The target was the large ribosomal subunit protein eL22 from Sar, possibly just one domain of it.

Target sequence: MALFKKKGHGPQKKVNLKFSIDCGKVVEDKVLIMRDFEKYLRERIKVEGKKGNLGTAVNLSSSASAINLHSEIPFSKRYLKYFTKKYLKKVKIAEYLRVVATEKSKYELKYLKIHNDEEEEEA

Starting nanobody, numbered sequentially rather than by an antibody scheme: QVQLQQSGGGLVQAGGSLRLSCAASGRPAKPVYMGWFRQAPGKEREFVGGIILAIDFLTYADSVRGRFTISRDDAKATVYLQMNSLKPEDTAVYYCATLALVTRDGEREVEYIWGQGTQVTVSS

This is the structural model for those sequences.
Amino acid sequence: MALFKKKGHGPQKKVNLKFSIDCGKVVEDKVLIMRDFEKYLRERIKVEGKKGNLGTAVNLSSSASAINLHSEIPFSKRYLKYFTKKYLKKVKIAEYLRVVATEKSKYELKYLKIHNDEEEEEA
Amino acid sequence: QVQLQQSGGGLVQAGGSLRLSCAASGRPAKPVYMGWFRQAPGKEREFVGGIILAIDFLTYADSVRGRFTISRDDAKATVYLQMNSLKPEDTAVYYCATLALVTRDGEREVEYIWGQGTQVTVSS
């Protein structure tokens, strides 16, 4: 008995992944500029090992308050977090913000608040 | 414990100019962001303009674009708001603000630190 699962007849390269980064409060406060953040991500995210070229399989866009990424190929949510943290360091606001996973496919930028019984994740 | 000290302001006739200053002191004395806000009587505080110092990126509210400009003097840890072509509707208390990491009883929290405010009055 062969393994039973949903089969494609060849490699299935198409997936439908959607990720977002909610920057609402930080953008409303004018501490982060959405256009600059989107440009950074577009220039830095590698697809098939190459920076600056998202191709047709990865689509990056922004609304007034959020970054949206749609991928038809495997794409790591953690990879998105990594570049978000690097951007915050580049613009010198990383000490003030956390990148928090709020849902399975979503991150949110929140102002830092650490209680005594928690340790801050270090970059 | 950064503190913001504002100066400038006052009474000016419509069409006139004023320059507001916001100087950071305490440790550390070099802010990474500086925003300007204003509050007219009976209204909510509104954003006027701001600068992300690390990338020299300026943003202005539409109501002041082209009339107000922000500049900086890093040696003095000071940011300025040059206000030109002033109108009576620009009358407000102007505040500068920055972000600071504050430690209080073992908790670390980001808070806005506000300057004391300065009155700008534009007569017709």
């Amino acid at each position: 008995m062969a393994l039973f699962k949903k089969k494609g007849h060849g490699p299935q390269k198409k997936v439908n992944l959607k990720f977002s980064i909610d920057c609402g409060k930080v953008v409303e406060d004018k501490v982060l500029i959405m256009r600059d953040f989107e440009k950074y991500l577009r220039e830095r995210i590698k697809v098939e090992g190459k920076k600056g070229n998202l191709g047709t399989a990865v689509n990056l866009s922004s609304s007034a308050s959020a970054i949206n990424l749609h991928s038809e190929i495997p794409f790591s949510k953690r990879y998105l977090k990594y570049f978000t943290k690097k951007y915050l360091k580049k613009v010198k606001i990383a000490e003030y913000l956390r990148v928090v996973a709020t849902e399975k496919s979503k991150y949110e930028l929140k102002y830092l608040k650490i209680h005594n019984d928690e340790e801050e994740e270090e970059a | 414990q950064v503190q913001l000290q504002q100066s400038g302001g006052g009474l000016v006739q419509a069409g006139g100019s004023l320059r507001l200053s916001c100087a950071a002191s305490g440790r550390p004395a070099k802010p990474v962001y500086m925003g300007w806000f204003r509050q007219a009587p009976g209204k909510e505080r509104e954003f006027v303009g701001g600068i992300i110092l690390a990338i020299d990126f300026l943003t202005y509210a539409d109501s002041v674009r082209g009339r107000f400009t922000i500049s900086r003097d890093d040696a003095k840890a000071t940011v300025y708001l040059q206000m030109n072509s002033l109108k009576p509707e620009d009358t407000a208390v102007y505040y500068c603000a920055t972000l600071a990491l504050v430690t209080r009883d073992g908790e670390r929290e980001v808070e806005y630190i506000w300057g004391q405010g300065t009155q700008v009055t534009v007569s017709s």

Every structure and binding effect described here, however plausible, was computed rather than measured.

## Mutant 1: E109I

The first edit replaced the binder's acidic Glu109, in CDR3, with a hydrophobic isoleucine. The parent, meaning the best design so far, was the starting nanobody, which had no reliable pose from which to read contacts.

As a variant of the parent, E109I was predicted to be an equally effective binder. Its placement was just as uncertain, and the edit was dropped.

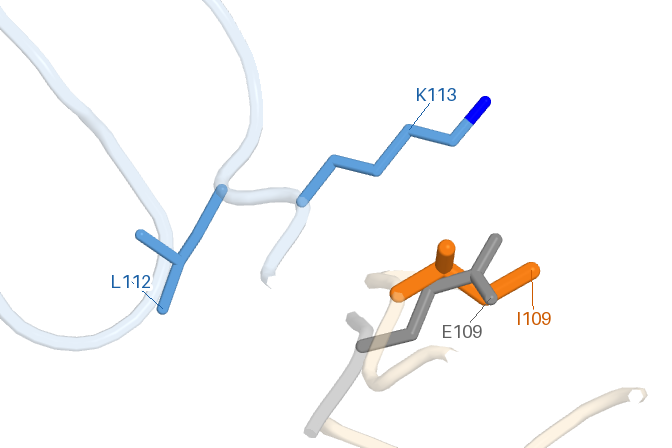
E109I near the target's Leu112 and Lys113, with the old side chain gray, the new one orange and target residues blue. The close-ups each come from a single predicted structure, whose polar contacts are dashed; a bond that most other predictions lack is treated as absent in the text.

## Mutant 2: I52V

This edit shortened the binder's Ile52, in CDR2, by one carbon. The isoleucine's contacts were likewise unknown.

Against the target, the I52V variant was predicted to perform far better than the parent. A well-defined pose emerged, with Val52 against the target's Ile33. Valine kept the branched, hydrophobic character with less bulk, which may have let CDR2 settle onto the surface. I52V was carried forward.

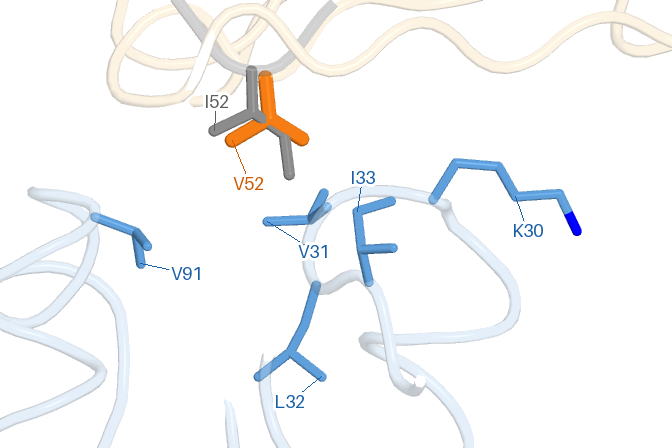
I52V beside the target's Lys30, Val31, Leu32, Ile33 and Val91.

## Mutant 3: E109S

The binder's Glu109, which now rested against the target's Lys113, became a small, neutral serine.

E109S left the predicted hold on the target about as it was. Serine touched the same lysine, suggesting that the contact did not depend on a negative charge. The parent was retained.

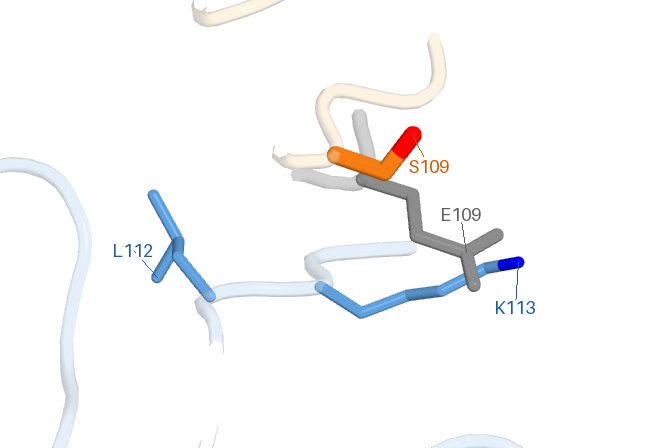
E109S with the target's Leu112 and Lys113.

## Mutant 4: Y112K

Lysine replaced the binder's Tyr112 in CDR3. The tyrosine had both packed against and hydrogen-bonded to Asp29, in a target helix.

With Y112K in place, the binder was expected to bind worse. The lysine formed a salt bridge with Asp29, but in this setting the charge pair apparently did not repay the loss of the tyrosine's contacts. Exposed salt bridges often yield little, because water already satisfies both partners. The edit was discarded.

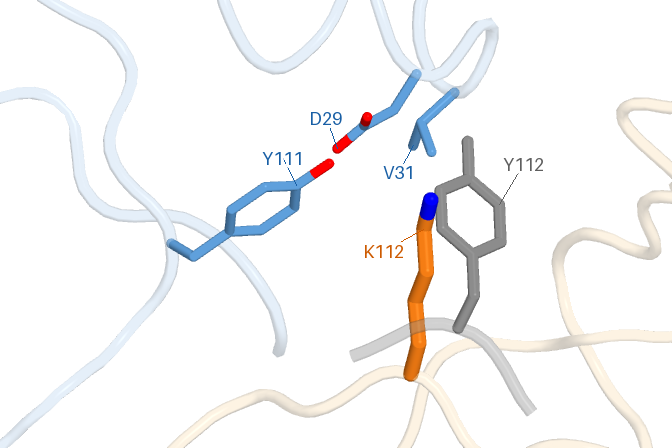
Y112K with the target's Asp29, Val31 and Tyr111.

## Mutant 5: P28V/F57L/T59D

The binder's Pro28, in CDR1, only grazed the target's Tyr96. In CDR2, Phe57 lay against the target's Ile33 and Arg35, and Thr59 against its Lys30. They became valine, leucine and aspartate, respectively.

With these edits made, recognition of the target was predicted to continue essentially unaltered. The pose shifted: Val28 had no lasting contact, Leu57 met the target's Ile33 and Asp36, and Asp59 also met Ile33. The binder's Leu101 traded the target's Leu112 for Glu95 and Tyr96, and its Val102 reached His115, while its Val32 and Val52 lost Ile93 and Ile33, respectively. Gains and losses seemed to cancel, and the parent stayed.

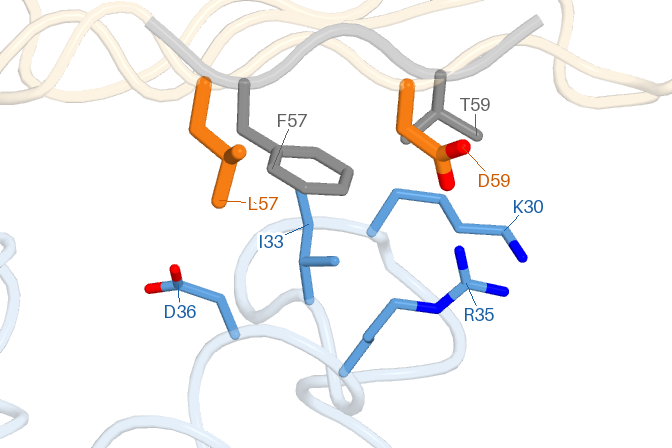
F57L/T59D with the target's Lys30, Ile33, Arg35 and Asp36.

## Mutant 6: V32L/F57I/L58I

The binder's Val32, in CDR1, sat against the target's Lys92, Ile93 and Tyr96. Phe57 touched the target's Ile33 and Arg35, while Leu58 had no consistent partner. All three were exchanged for other hydrophobic residues.

This variant was predicted to be a far weaker binder than the parent, and it had no reliable pose. Preserving hydrophobicity was evidently not enough, but no single edit could be blamed. None was kept.

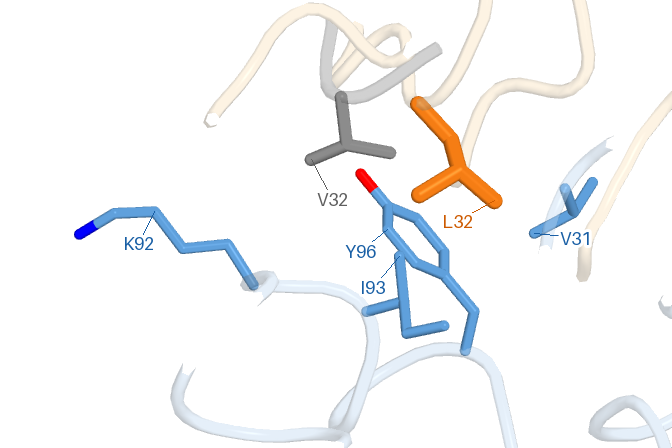
V32L with the target's Val31, Lys92, Ile93 and Tyr96.

## Mutant 7: A54P

Proline replaced the binder's Ala54, a CDR2 residue nestled against the target's Val91 and Lys92.

The A54P variant was predicted to perform far worse than the parent, and its placement became uncertain. Proline restricts the backbone and removes an amide hydrogen, which may not have suited CDR2 as it was arranged in this parent. The mutant was set aside.

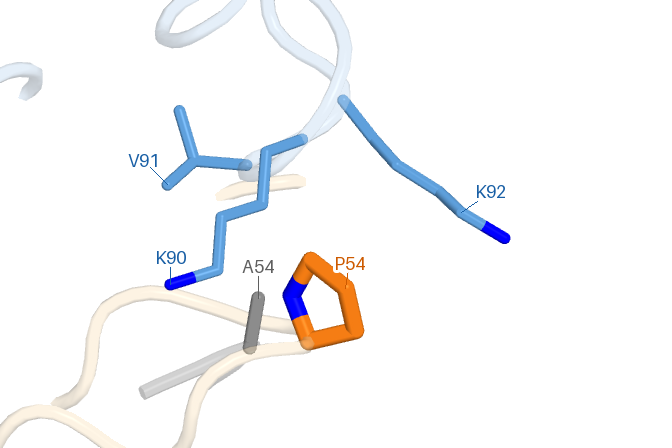
A54P with the target's Lys90, Val91 and Lys92.

## Mutant 8: Y33R/L101I/R108K

The binder's Tyr33, in CDR1, hydrogen-bonded to the backbone of the target's Asp29 and lay against its Lys30 and Val31. In CDR3, Leu101 touched the target's Leu112, and Arg108 made a backbone-to-backbone hydrogen bond with Ile114. They became arginine, isoleucine and lysine.

Y33R/L101I/R108K left the predicted hold far looser, with no dependable pose. Swapping an aromatic ring for a positive charge beside the target's Lys30 was one plausible cause, though the edits were not separated. All were dropped.

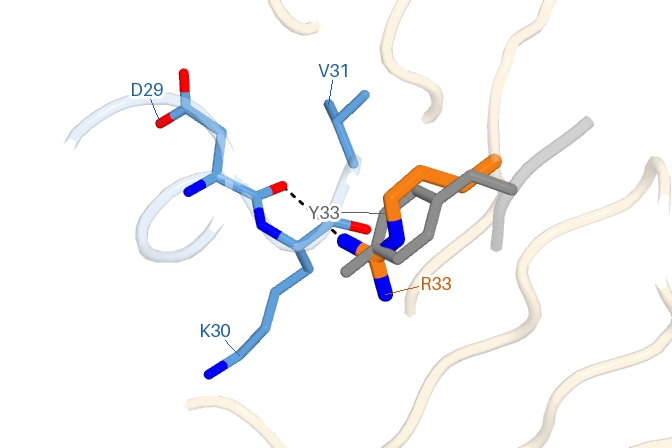
Y33R with the target's Asp29, Lys30 and Val31.

## Mutant 9: L101Y

The binder's Leu101, in hydrophobic contact with the target's Leu112, was changed to tyrosine.

With L101Y in place, the binder was expected to bind far worse. No pose could be trusted. The site may have needed leucine's particular shape and had no room for a rigid ring with a polar tip. Leucine was kept.

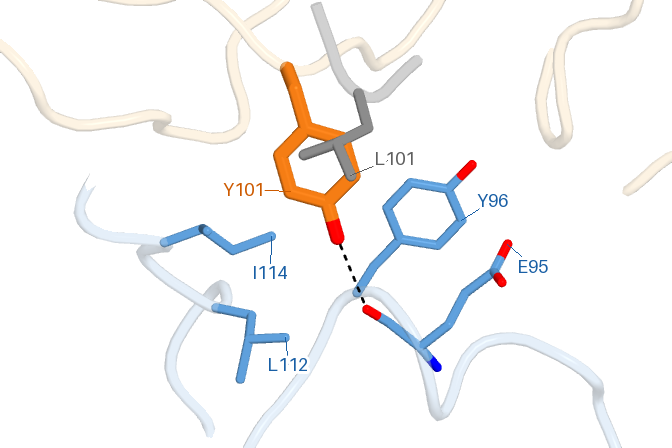
L101Y with the target's Glu95, Tyr96, Leu112 and Ile114.

## Mutant 10: A54E/V110I/Y112E

Glutamates replaced the binder's Ala54, which touched the target's Val91 and Lys92, and its Tyr112, the partner of Asp29. Isoleucine replaced the binder's Val110, a CDR3 residue that packed against the target's Tyr96, Tyr111 and Leu112 and paired backbones with that leucine.

Under these edits, recognition was predicted to deteriorate sharply, and the pose was lost. Glu112 could have been repelled by the target's Asp29, or the larger side chains at 54 and 110 could have crowded their sites. The parent was unchanged.

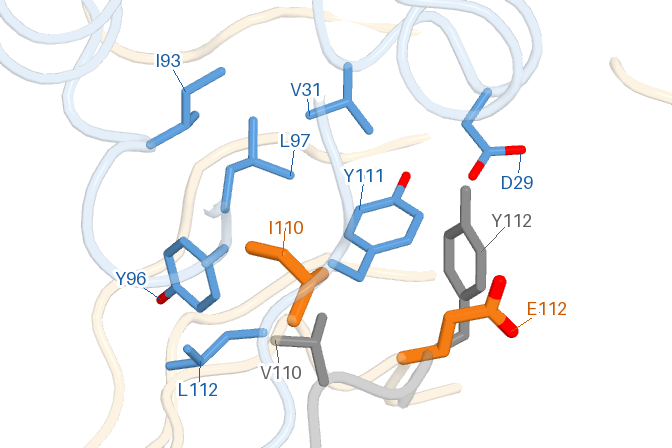
V110I/Y112E, laid onto the parent's pose, with target residues including Asp29, Tyr96, Tyr111 and Leu112.

## Mutant 11: Y112N

The binder's Tyr112, with its packing and hydrogen bond to the target's Asp29, was replaced by the shorter, polar asparagine.

Y112N was predicted to be a weaker binder than the parent. Asn112 made no persistent contact, probably because it could not reach Asp29. The binder's Thr59 also lost the target's Lys30, and its Leu101 moved from the target's Leu112 to Tyr96. The edit was not kept.

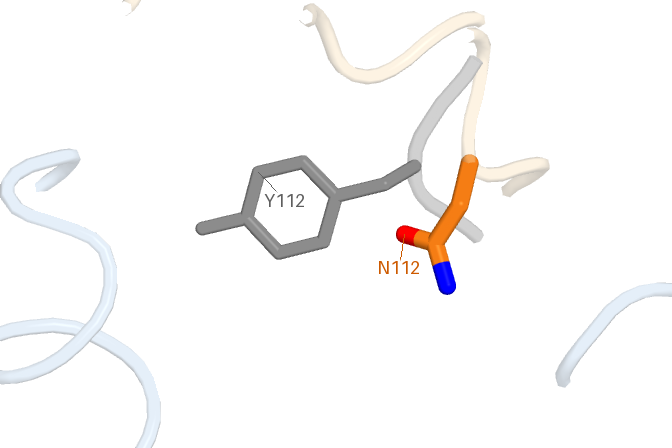
Y112N, with the old binder laid onto the new pose and no target residue near enough to draw.

## Mutant 12: Y33N/A54L/Y112F

Asparagine replaced the binder's Tyr33, which engaged the target's Asp29, Lys30 and Val31. Leucine replaced Ala54, next to the target's Val91 and Lys92. Phenylalanine replaced Tyr112, removing the hydroxyl available to bond with Asp29.

This variant was predicted to perform far worse than the parent and had no settled pose. Altering both tyrosines around the target's Asp29 may have been costly, though the added bulk at 54 could also have mattered. The parent stood.

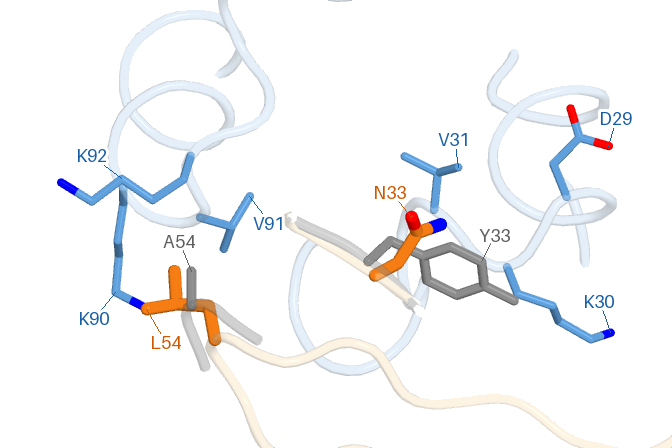
Y33N/A54L with the target's Asp29 to Val31 and Lys90 to Lys92.

## Mutant 13: I55N

The binder's Ile55, in CDR2, lay against the target's Asp36 and Val91. It became asparagine, similar in size but polar.

I55N left the predicted hold far tighter. Asn55 hydrogen-bonded to the backbone of the target's Val91, and the interface rearranged. The binder's Lys30 gained a salt bridge with Glu95, its Pro31 a backbone hydrogen bond to Tyr96, and its Leu99 a contact with Asp29. Meanwhile, its Val32 left Lys92, its Val52 left Ile33, and its Tyr33 lost the bond to Asp29.

The amide probably satisfied a target backbone group that isoleucine could only cover, helping to fix the loop's position. I55N joined I52V in the new parent.

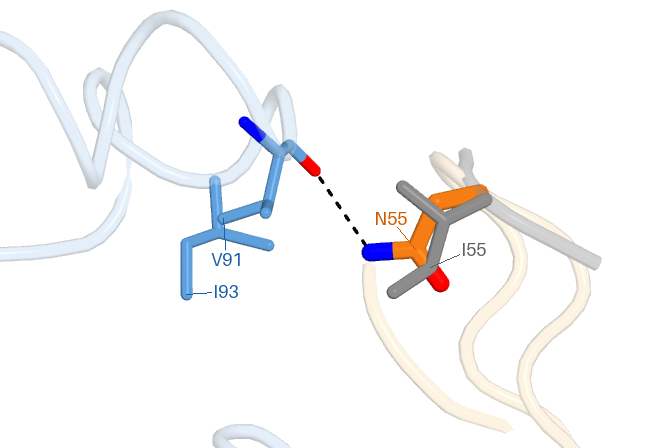
I55N with the target's Val91 and Ile93, the old binder laid onto the new pose.

## Mutant 14: A54P/E107R/Y112R

Proline replaced the binder's Ala54, which now touched only the target's Lys92. Arginines replaced Glu107, a CDR3 residue against the target's His115, and Tyr112, still bonded to Asp29.

With A54P/E107R/Y112R in place, the binder was expected to bind better. Pro54 packed against the target's Lys92 and Tyr96. Arg107 kept the His115 contact and added a salt bridge with Glu120, while Arg112 formed one with Asp29. The binder's Arg108 also gained contact with the target's Leu112.

Matching two acidic target residues may have helped, but no edit could be credited alone. Proline had been very damaging in mutant 7, so Asn55 or the accompanying edits apparently changed what the loop could accept. All three were carried forward.

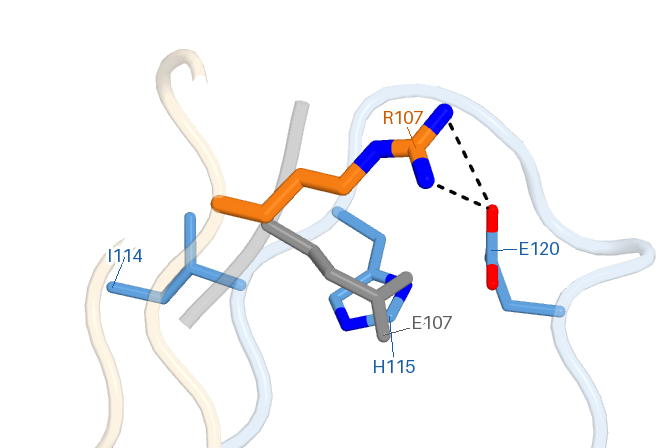
E107R with the target's Ile114, His115 and Glu120, the old binder laid onto the new pose.

## Mutant 15: P31S/V32L/E109S

Serines replaced the binder's Pro31, whose backbone bonded to the target's Tyr96, and its Glu109, beside Lys113. Leucine replaced Val32, which touched the target's Ile93 and Tyr96.

With these edits, recognition was predicted to remain about the same. Ser31 only brushed Tyr96, but Leu32 added the target's Val31 and Tyr111 to its partners. Ser109 and Arg107 both gained the target's Ile114, while Leu101 lost Leu112. Broader packing may have merely offset the losses, and the parent was retained.

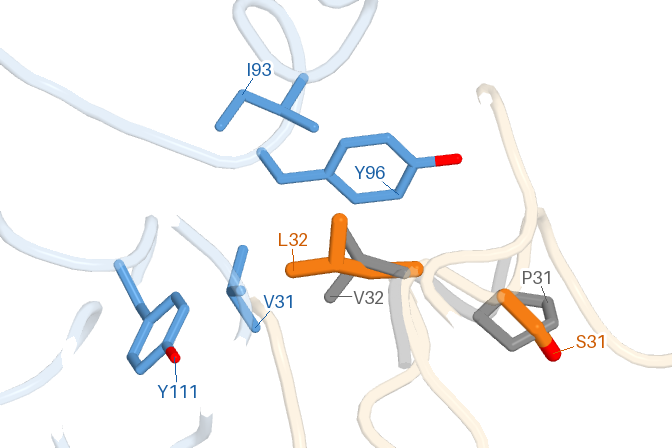
P31S/V32L with the target's Val31, Ile93, Tyr96 and Tyr111.

## The resulting design

The best design overall was mutant 14, carrying I52V/A54P/N55 edits in CDR2, that is, Val52, Pro54 and Asn55, together with E107R/Y112R in CDR3. It had a confidently modelled interface and was predicted to bind far better than the starting nanobody.

Final sequence: QVQLQQSGGGLVQAGGSLRLSCAASGRPAKPVYMGWFRQAPGKEREFVGGIVLPNDFLTYADSVRGRFTISRDDAKATVYLQMNSLKPEDTAVYYCATLALVTRDGRREVERIWGQGTQVTVSS

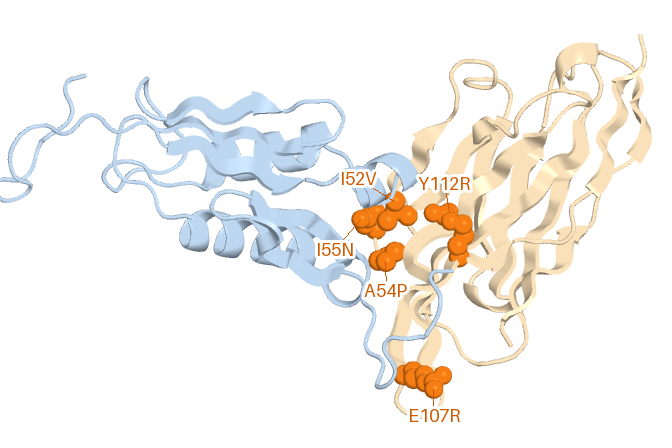
The whole final complex, with the target pale blue, the binder pale orange and side chains that differ from the start as orange spheres.

The predictions favored a compact hydrophobic residue at binder position 52, against the target's Val31, and an amide at 55 to bond with the backbone of Val91. These gave the largest gains. The target's Tyr96 was a hub for the binder's Lys30, Pro31, Val32, Pro54, Leu101 and Val110, most of them nonpolar. CDR3 positions 108 and 110 paired backbones with the target's Ile114 and Leu112, and the binder's Tyr33 covered the target's Lys30 and Val31.

Positive side chains at binder positions 30, 107 and 112 met the target's Glu95, Glu120 and Asp29, although the two arginines were favored only as part of a combination. Position 109 tolerated a small neutral residue.

The predictions argued against tyrosine at 101, lysine or asparagine at 112, and proline at 54 without its supporting edits. Replacing the binder's Tyr33 also looked risky, though that was only tried alongside other changes.